Client: The target is a DUF507 family protein from Chloroflexota: MPFYTVNLDPILEELDIPMIKSARIEVDRYIQEILGTIDADSETVWPLLHEKLQDPVWAEDFKKQLKAKWDARDWRKGLLS

The starting antibody Fv, numbered sequentially along each chain, is: VH: QVQLQESGPGLVAPSQSLSITCTVSGFSVSFSVVNWVRQPPGKGLEWLGMIYGFGETAYNSALKSRLSISKDNSKSQVFLKMNSLHTDDTARYYCARASNLSADYWGQGTTVTVSS VL: DIVLTQSPASLSASVGETVTITCRASGNVGDNFAWYQQKQGKSPQLLVYYADDLADGVPSRFSGSGSGTQYSLKINSLQPDDFGSYYCQHYLSGTITFGGGTKLEIK

Modelled complex:
Amino acid sequence: MPFYTVNLDPILEELDIPMIKSARIEVDRYIQEILGTIDADSETVWPLLHEKLQDPVWAEDFKKQLKAKWDARDWRKGLLS
Amino acid sequence: QVQLQESGPGLVAPSQSLSITCTVSGFSVSFSVVNWVRQPPGKGLEWLGMIYGFGETAYNSALKSRLSISKDNSKSQVFLKMNSLHTDDTARYYCARASNLSADYWGQGTTVTVSS
Amino acid sequence: DIVLTQSPASLSASVGETVTITCRASGNVGDNFAWYQQKQGKSPQLLVYYADDLADGVPSRFSGSGSGTQYSLKINSLQPDDFGSYYCQHYLSGTITFGGGTKLEIK
Repeated sequence: MPFYTVNLDPILEELDIPMIKSARIEVDRYIQEILGTIDADSETVWPLLHEKLQDPVWAEDFKKQLKAKWDARDWRKGLLS
Repeated sequence: QVQLQESGPGLVAPSQSLSITCTVSGFSVSFSVVNWVRQPPGKGLEWLGMIYGFGETAYNSALKSRLSISKDNSKSQVFLKMNSLHTDDTARYYCARASNLSADYWGQGTTVTVSS
Repeated sequence: DIVLTQSPASLSASVGETVTITCRASGNVGDNFAWYQQKQGKSPQLLVYYADDLADGVPSRFSGSGSGTQYSLKINSLQPDDFGSYYCQHYLSGTITFGGGTKLEIK
């Protein structure tokens, strides 16, 4: 369970991404694609993302990428997993 | 060994301001969400607000005009300030760490009595 | 703002009984729903999160259920240590609300 995603709730709200368990699992997958990590735990992902979000330019691009991945995803496949 | 400890003034006069400090150990406030919750004597729990790891805050809409939450990451401390106190603000005040939007670790609370 | 209506406000039961506490939300809160236990003179303790996930160390005789606007906490085979107050809680878009509480008393 990607517990770190609770720290992103202001961003998830801005992007109109639901803050439910199944959506957080999908969001973690997309974040790892953006960061280039593979099946990492929260202790690995969150410090890296936290550091990169300090840069406003990177953060704005991150939000665009995350929203694009969310809008293009077939959520029914992720929901059944 | 996540721990949170509240420290407050005990007794405060009406119209004055309340300041409470939450000192934490076993986790980093720069990476975590911390909530403030109060409980008047014999009554239920009331959420006051929270502060995110990056410093964004959210507040109970009924109390927002009187509340300020801040933190000092280097001291592992989170601060609650409430202005314009009323006797109805008499309560036990808690800080609690959020995990998955649920408060998984609570301090023992500190009692604040607002009395003239 | 979401309002949580918790029922009953108080409940008397005997050791060994099964009880159910309910919480109704004024709007859909998804699965961001939790239950807390508070024993007299103590801080609240998390029992259930995500509507039906047990927190670490919570006995399996506790269970949460529900979705949308209707949520329940069930306690099977009550033990003496279970008497106290119970609160539901939701989270939606940076806002947290607690239910009014249910006081569970020994009969």

Consultant: All structures and changes in binding here are computed predictions, unconfirmed by measurement.

Client: In the first round, would you expect heavy Y52Q/L101I to destabilise the complex?

Consultant: Yes, it is likely much less stable. Heavy Tyr52, in CDR-H2, lies against target Asp9 and Pro10, whereas glutamine only grazes target Asn7. In CDR-H3, heavy Ile101 loses most of leucine's contact with target Val6. Either loss of packing could be responsible.

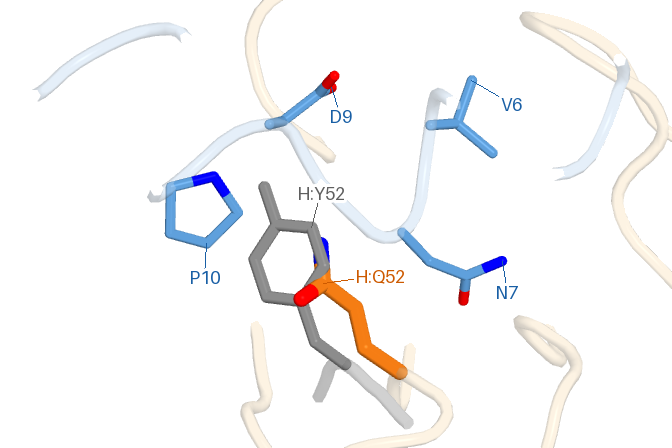
Heavy Y52Q near target Asn7, Asp9 and Pro10, with the old side chain gray, the new one orange and target residues blue. These views use one predicted model apiece and draw its polar contacts as dashes; only those that persist from model to model count as bonds in the text.

Client: Would the heavy S30A/L101P variant hurt the binder's grip?

Consultant: No, it is predicted to improve it, making this the best design so far. Heavy Ala30, in CDR-H1, keeps the backbone hydrogen bond to target His50. Heavy Pro101 touches target Arg24 as well as Val6, and light Ser93 gains a hydrogen bond to target Glu13. Proline may stiffen the loop helpfully, though neither mutation is tested alone.

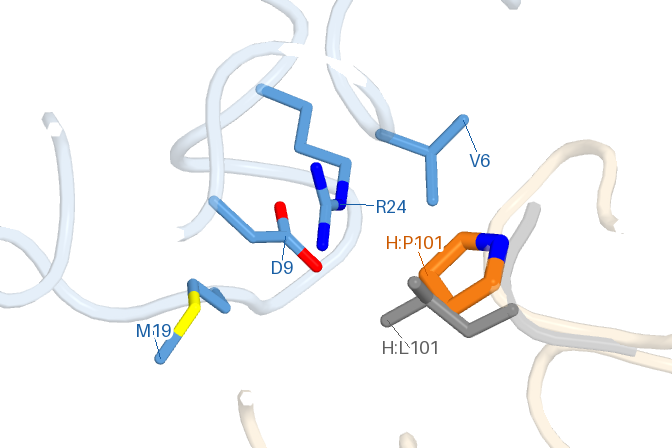
Heavy L101P near target Val6 and Arg24.

Client: Quick sanity check on heavy F54G/S99Y: gain, loss, or wash?

Consultant: A large predicted loss. Heavy Phe54, in CDR-H2, covers target Trp46, His50 and Leu53, and glycine has no side chain to replace it. Heavy Tyr99 gains packing against target Phe3, but uncovering that largely hydrophobic patch probably costs more.

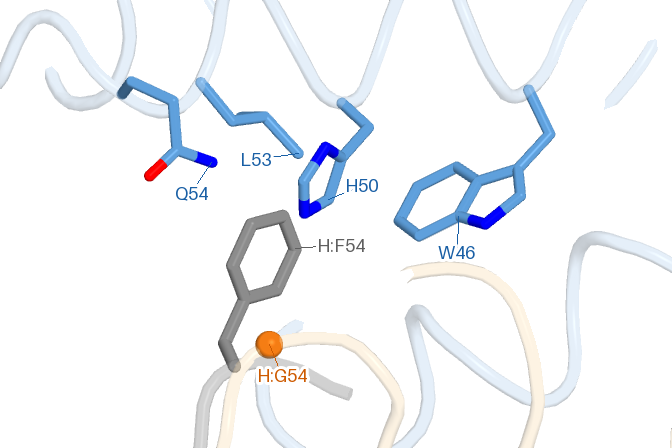
Heavy F54G near target Trp46, His50 and Leu53.

Client: Would you expect light D31S/Y50F to destabilise the complex?

Consultant: Yes, the predicted drop is steep. Light Asp31, in CDR-L1, rests against target Ile20 and Lys21 and hydrogen-bonds to the latter's backbone; serine does neither. Light Phe50, in CDR-L2, preserves tyrosine's packing but lacks the hydroxyl that bonds to target Arg24.

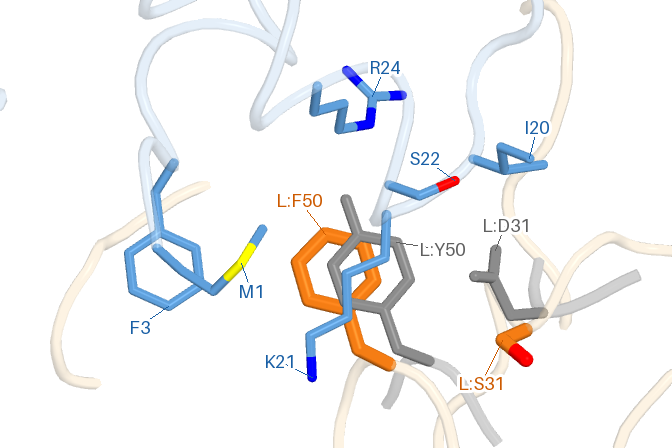
Light D31S/Y50F near target Met1, Ile20, Lys21 and Arg24.

Client: Would heavy S99R with light G30D hurt the grip?

Consultant: No, predicted binding improves, and both mutations carry forward. Heavy Arg99, in CDR-H3, lies against target Phe3, which serine hardly reaches. Light Asp30 meets target Ile20, where glycine offers nothing. Longer side chains plausibly fill unused space. The heavy Gly53 backbone also gains a hydrogen bond to target Asn7.

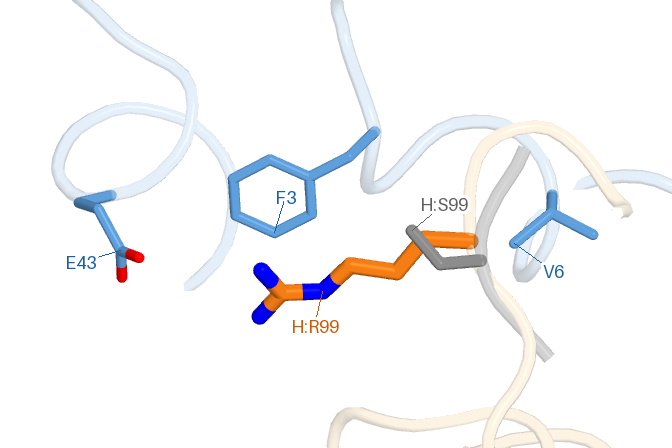
Heavy S99R near target Phe3, Val6 and Glu43.

Client: Heavy F31L/F54L: gain, loss, or wash?

Consultant: A predicted gain, giving the best design so far. Heavy Leu31 retains backbone hydrogen bonds to target Asn7 and Trp46, and packing against Trp46, Pro47 and His50. Heavy Leu54 keeps target Trp46 and Leu53 but gives up His50. The contacts don't explain the improvement; perhaps leucine fits this helical surface more comfortably.

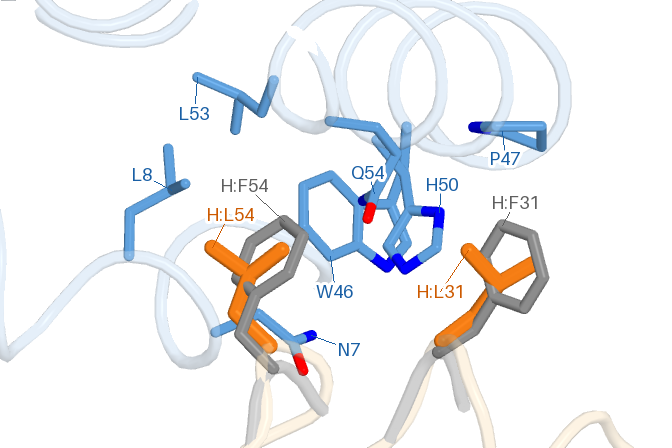
Heavy F31L/F54L near target Trp46, Pro47, His50 and Leu53.

Client: Would heavy L31Y with light Y50H destabilise the complex?

Consultant: Yes, it is likely destabilised. Heavy Tyr31 loses the backbone bond to target Asn7 and the contact with Pro47. Light His50 still touches target Met1, but its smaller ring no longer meets Lys21.

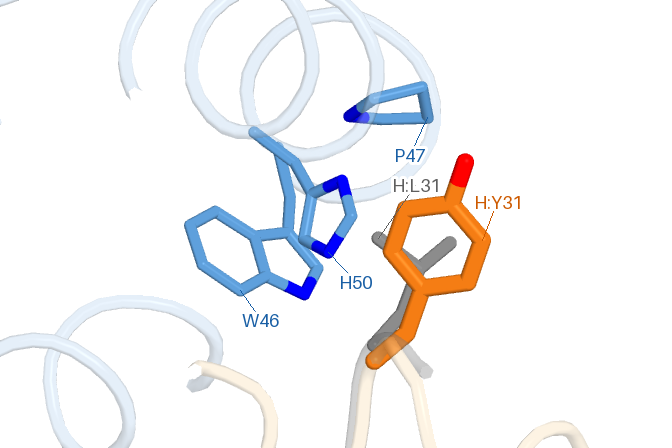
Heavy L31Y near target Trp46, Pro47 and His50.

Client: Would heavy L31W with light Y91H hurt the grip?

Consultant: Yes, modelled binding weakens greatly. Heavy Trp31 keeps leucine's contacts and adds a hydrogen bond to target His50. In CDR-L3, however, light His91 loses tyrosine's hydrogen bond and packing with target Asp9. Histidine may be too short, though tryptophan's bulk could also hurt.

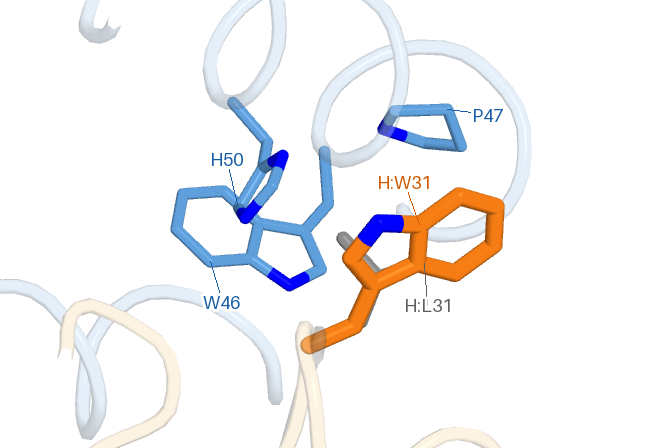
Heavy L31W near target Trp46, Pro47 and His50.

Client: Quick check on heavy L31I/G53L: gain, loss, or wash?

Consultant: A large predicted loss. Heavy Leu31 and Gly53 both bond to target Asn7 through their backbones. Their replacements cannot be placed reliably, so the structural cause is uncertain.

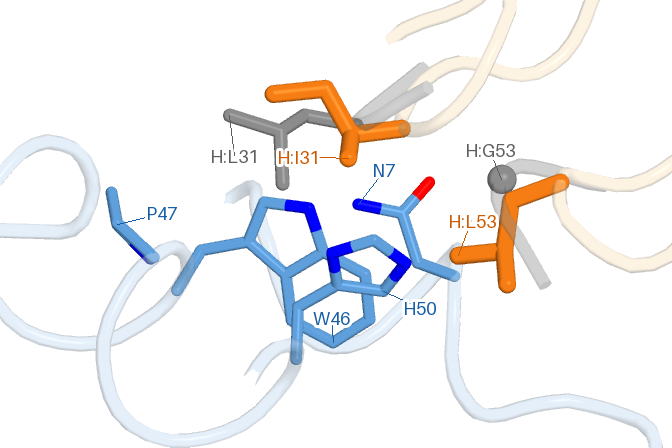
Heavy L31I/G53L with target Asn7, Trp46 and His50.

Client: Would you expect heavy R99Y with light N32I to destabilise the complex?

Consultant: Yes, it is likely far less stable. Heavy Tyr99 meets target Phe3 as arginine does. Light Ile32 touches target Ile20 but has no amide to reproduce asparagine's hydrogen bond to the target Met19 backbone. Neighbouring light Asp31 loses its hydrogen bond too, suggesting that CDR-L1 needs its polar anchors.

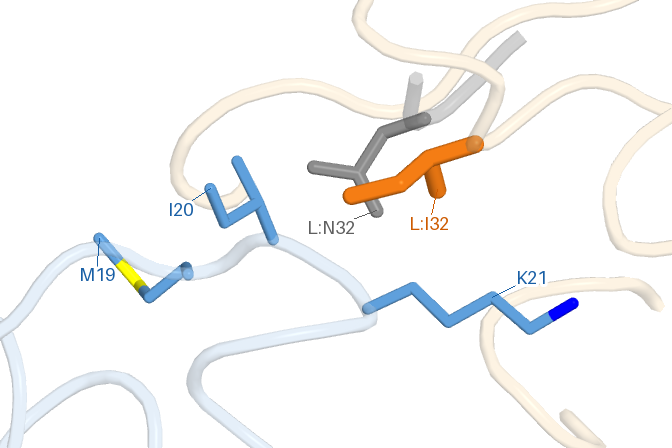
Light N32I near target Met19, Ile20 and Lys21.

Client: Would the heavy A30I/G53N variant hurt the grip?

Consultant: Yes, binding is predicted to fall sharply. Both new side chains touch the target, but the backbone bonds from heavy 30 to target His50, and from heavy 31 and 53 to target Asn7, disappear. Added bulk may push these loops away.

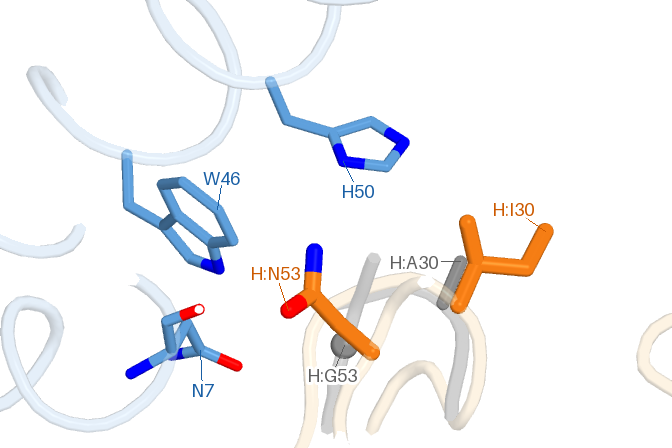
Heavy A30I/G53N near target Asn7, Trp46 and His50.

Client: Heavy L31I/L54N: gain, loss, or wash?

Consultant: A large computed loss. Heavy Ile31, branched nearer its backbone than leucine, keeps only the bond to target Asn7 and packing against Trp46. Polar heavy Asn54 abandons target Trp46 and Leu53. Both mutations reduce hydrophobic coverage, a plausible cause.

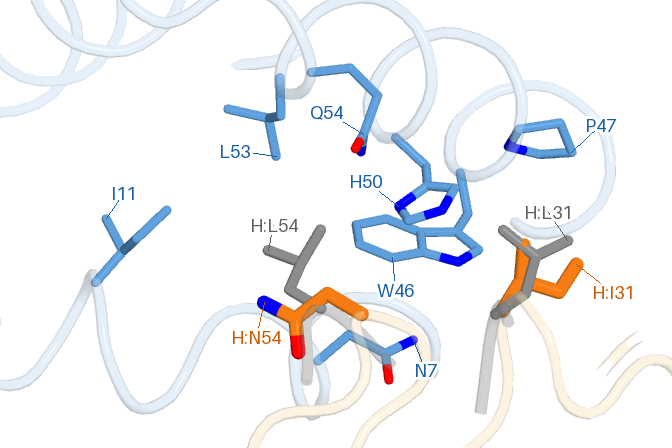
Heavy L31I/L54N near target Asn7, Trp46, His50 and Leu53.

Client: Would heavy P101R with light S93L destabilise the complex?

Consultant: Yes, severely, by prediction. Heavy Arg101 trades proline's contact with target Val6 for a salt bridge to Asp9 and packing against Met19 and Arg24, but that target arginine may repel it. Light Leu93 also lacks the hydroxyl with which serine bonds to target Glu13.

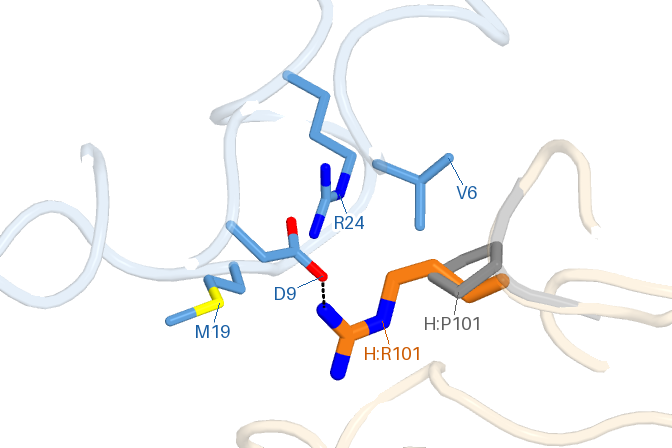
Heavy P101R near target Val6, Asp9, Met19 and Arg24.

Client: Would heavy E56K with light D31R hurt the grip?

Consultant: Yes, weaker binding is expected. Heavy Lys56 still touches target Pro10 despite the charge reversal. Light Arg31 loses aspartate's hold on target Ile20 and Lys21, as serine does, which suggests that the short acidic side chain suits this site.

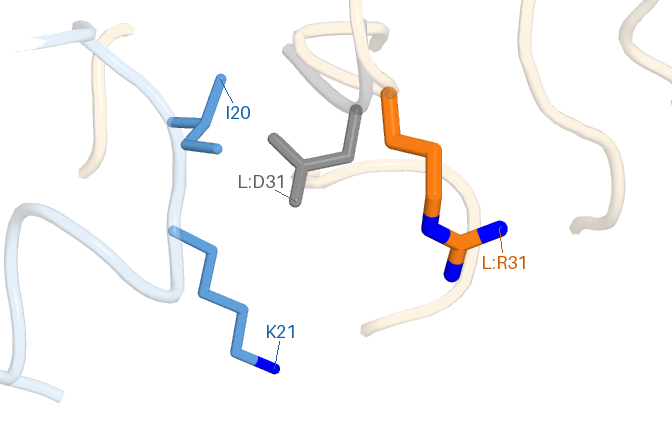
Light D31R near target Ile20 and Lys21.

Client: Sanity check on heavy L31Y/L54S: gain, loss, or wash?

Consultant: A large predicted loss. Heavy Tyr31 keeps both backbone bonds this round but misses target Pro47. Small, polar heavy Ser54 lets go of target Trp46 and Leu53, again pointing to a need for hydrophobic bulk there.

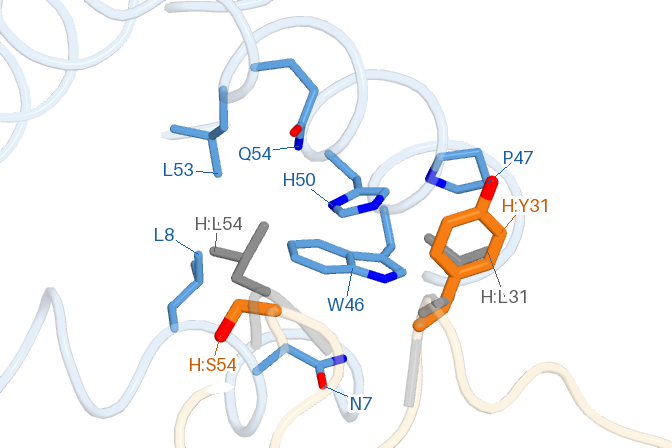
Heavy L31Y/L54S near target Trp46, Pro47, His50 and Leu53.

Client: Would you expect heavy Y52M with light Y91H to destabilise the complex?

Consultant: Yes, stability likely falls. Heavy Met52 keeps target Pro10 but shifts from Asp9 to Asn7, while light His91 makes no lasting contact. Target Asp9 thus loses both tyrosine partners, which may explain the decline.

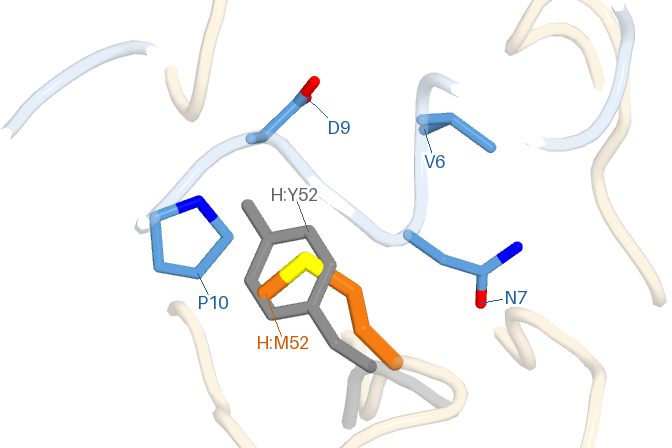
Heavy Y52M near target Asn7, Asp9 and Pro10.

Client: Which design is best overall?

Consultant: The one from round six, carrying heavy S30A/F31L/F54L/S99R/L101P and light G30D. It is predicted to bind far better than the start, with a confidently modelled interface.

Its sequence is: VH: QVQLQESGPGLVAPSQSLSITCTVSGFSVALSVVNWVRQPPGKGLEWLGMIYGLGETAYNSALKSRLSISKDNSKSQVFLKMNSLHTDDTARYYCARARNPSADYWGQGTTVTVSS VL: DIVLTQSPASLSASVGETVTITCRASGNVDDNFAWYQQKQGKSPQLLVYYADDLADGVPSRFSGSGSGTQYSLKINSLQPDDFGSYYCQHYLSGTITFGGGTKLEIK

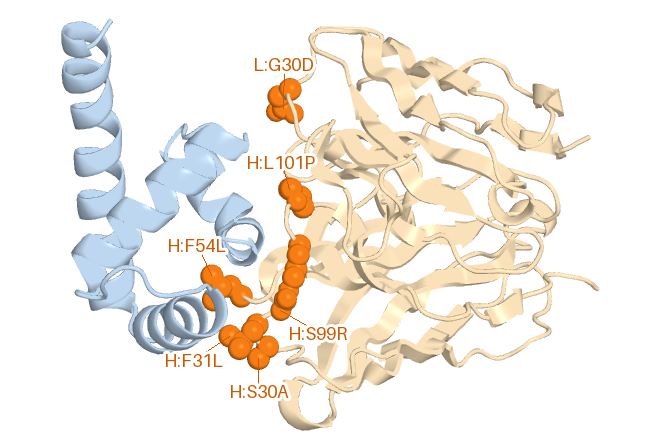
The final complex, with the target pale blue, the binder pale orange and side chains that differ from the start as orange spheres.

Client: What does this target want from a binder?

Consultant: Because mutations come in pairs, preferences at single positions are inferences. The predictions favor hydrophobic side chains at heavy 31 and 54, with two leucines doing best, over target Trp46, Pro47, His50 and Leu53. Small heavy Ala30 and Gly53 seem to let the backbone bond to target His50 and Asn7. Heavy Arg99 and Pro101 cover target Phe3 and Val6, while heavy Tyr52 and light Tyr91 meet target Asp9.

On the light chain, the predictions favor short polar side chains: Asp30 against target Ile20, Asp31 and Asn32 bonding to the target backbone at Lys21 and Met19, and Ser93 bonding to target Glu13.

They argue against glycine or polar residues at heavy 54, aromatics or isoleucine at heavy 31, bulk at heavy 30 and 53, arginine at heavy 101, and histidine at light 91. New contacts generally fail to compensate when established hydrogen bonds or hydrophobic cover are lost.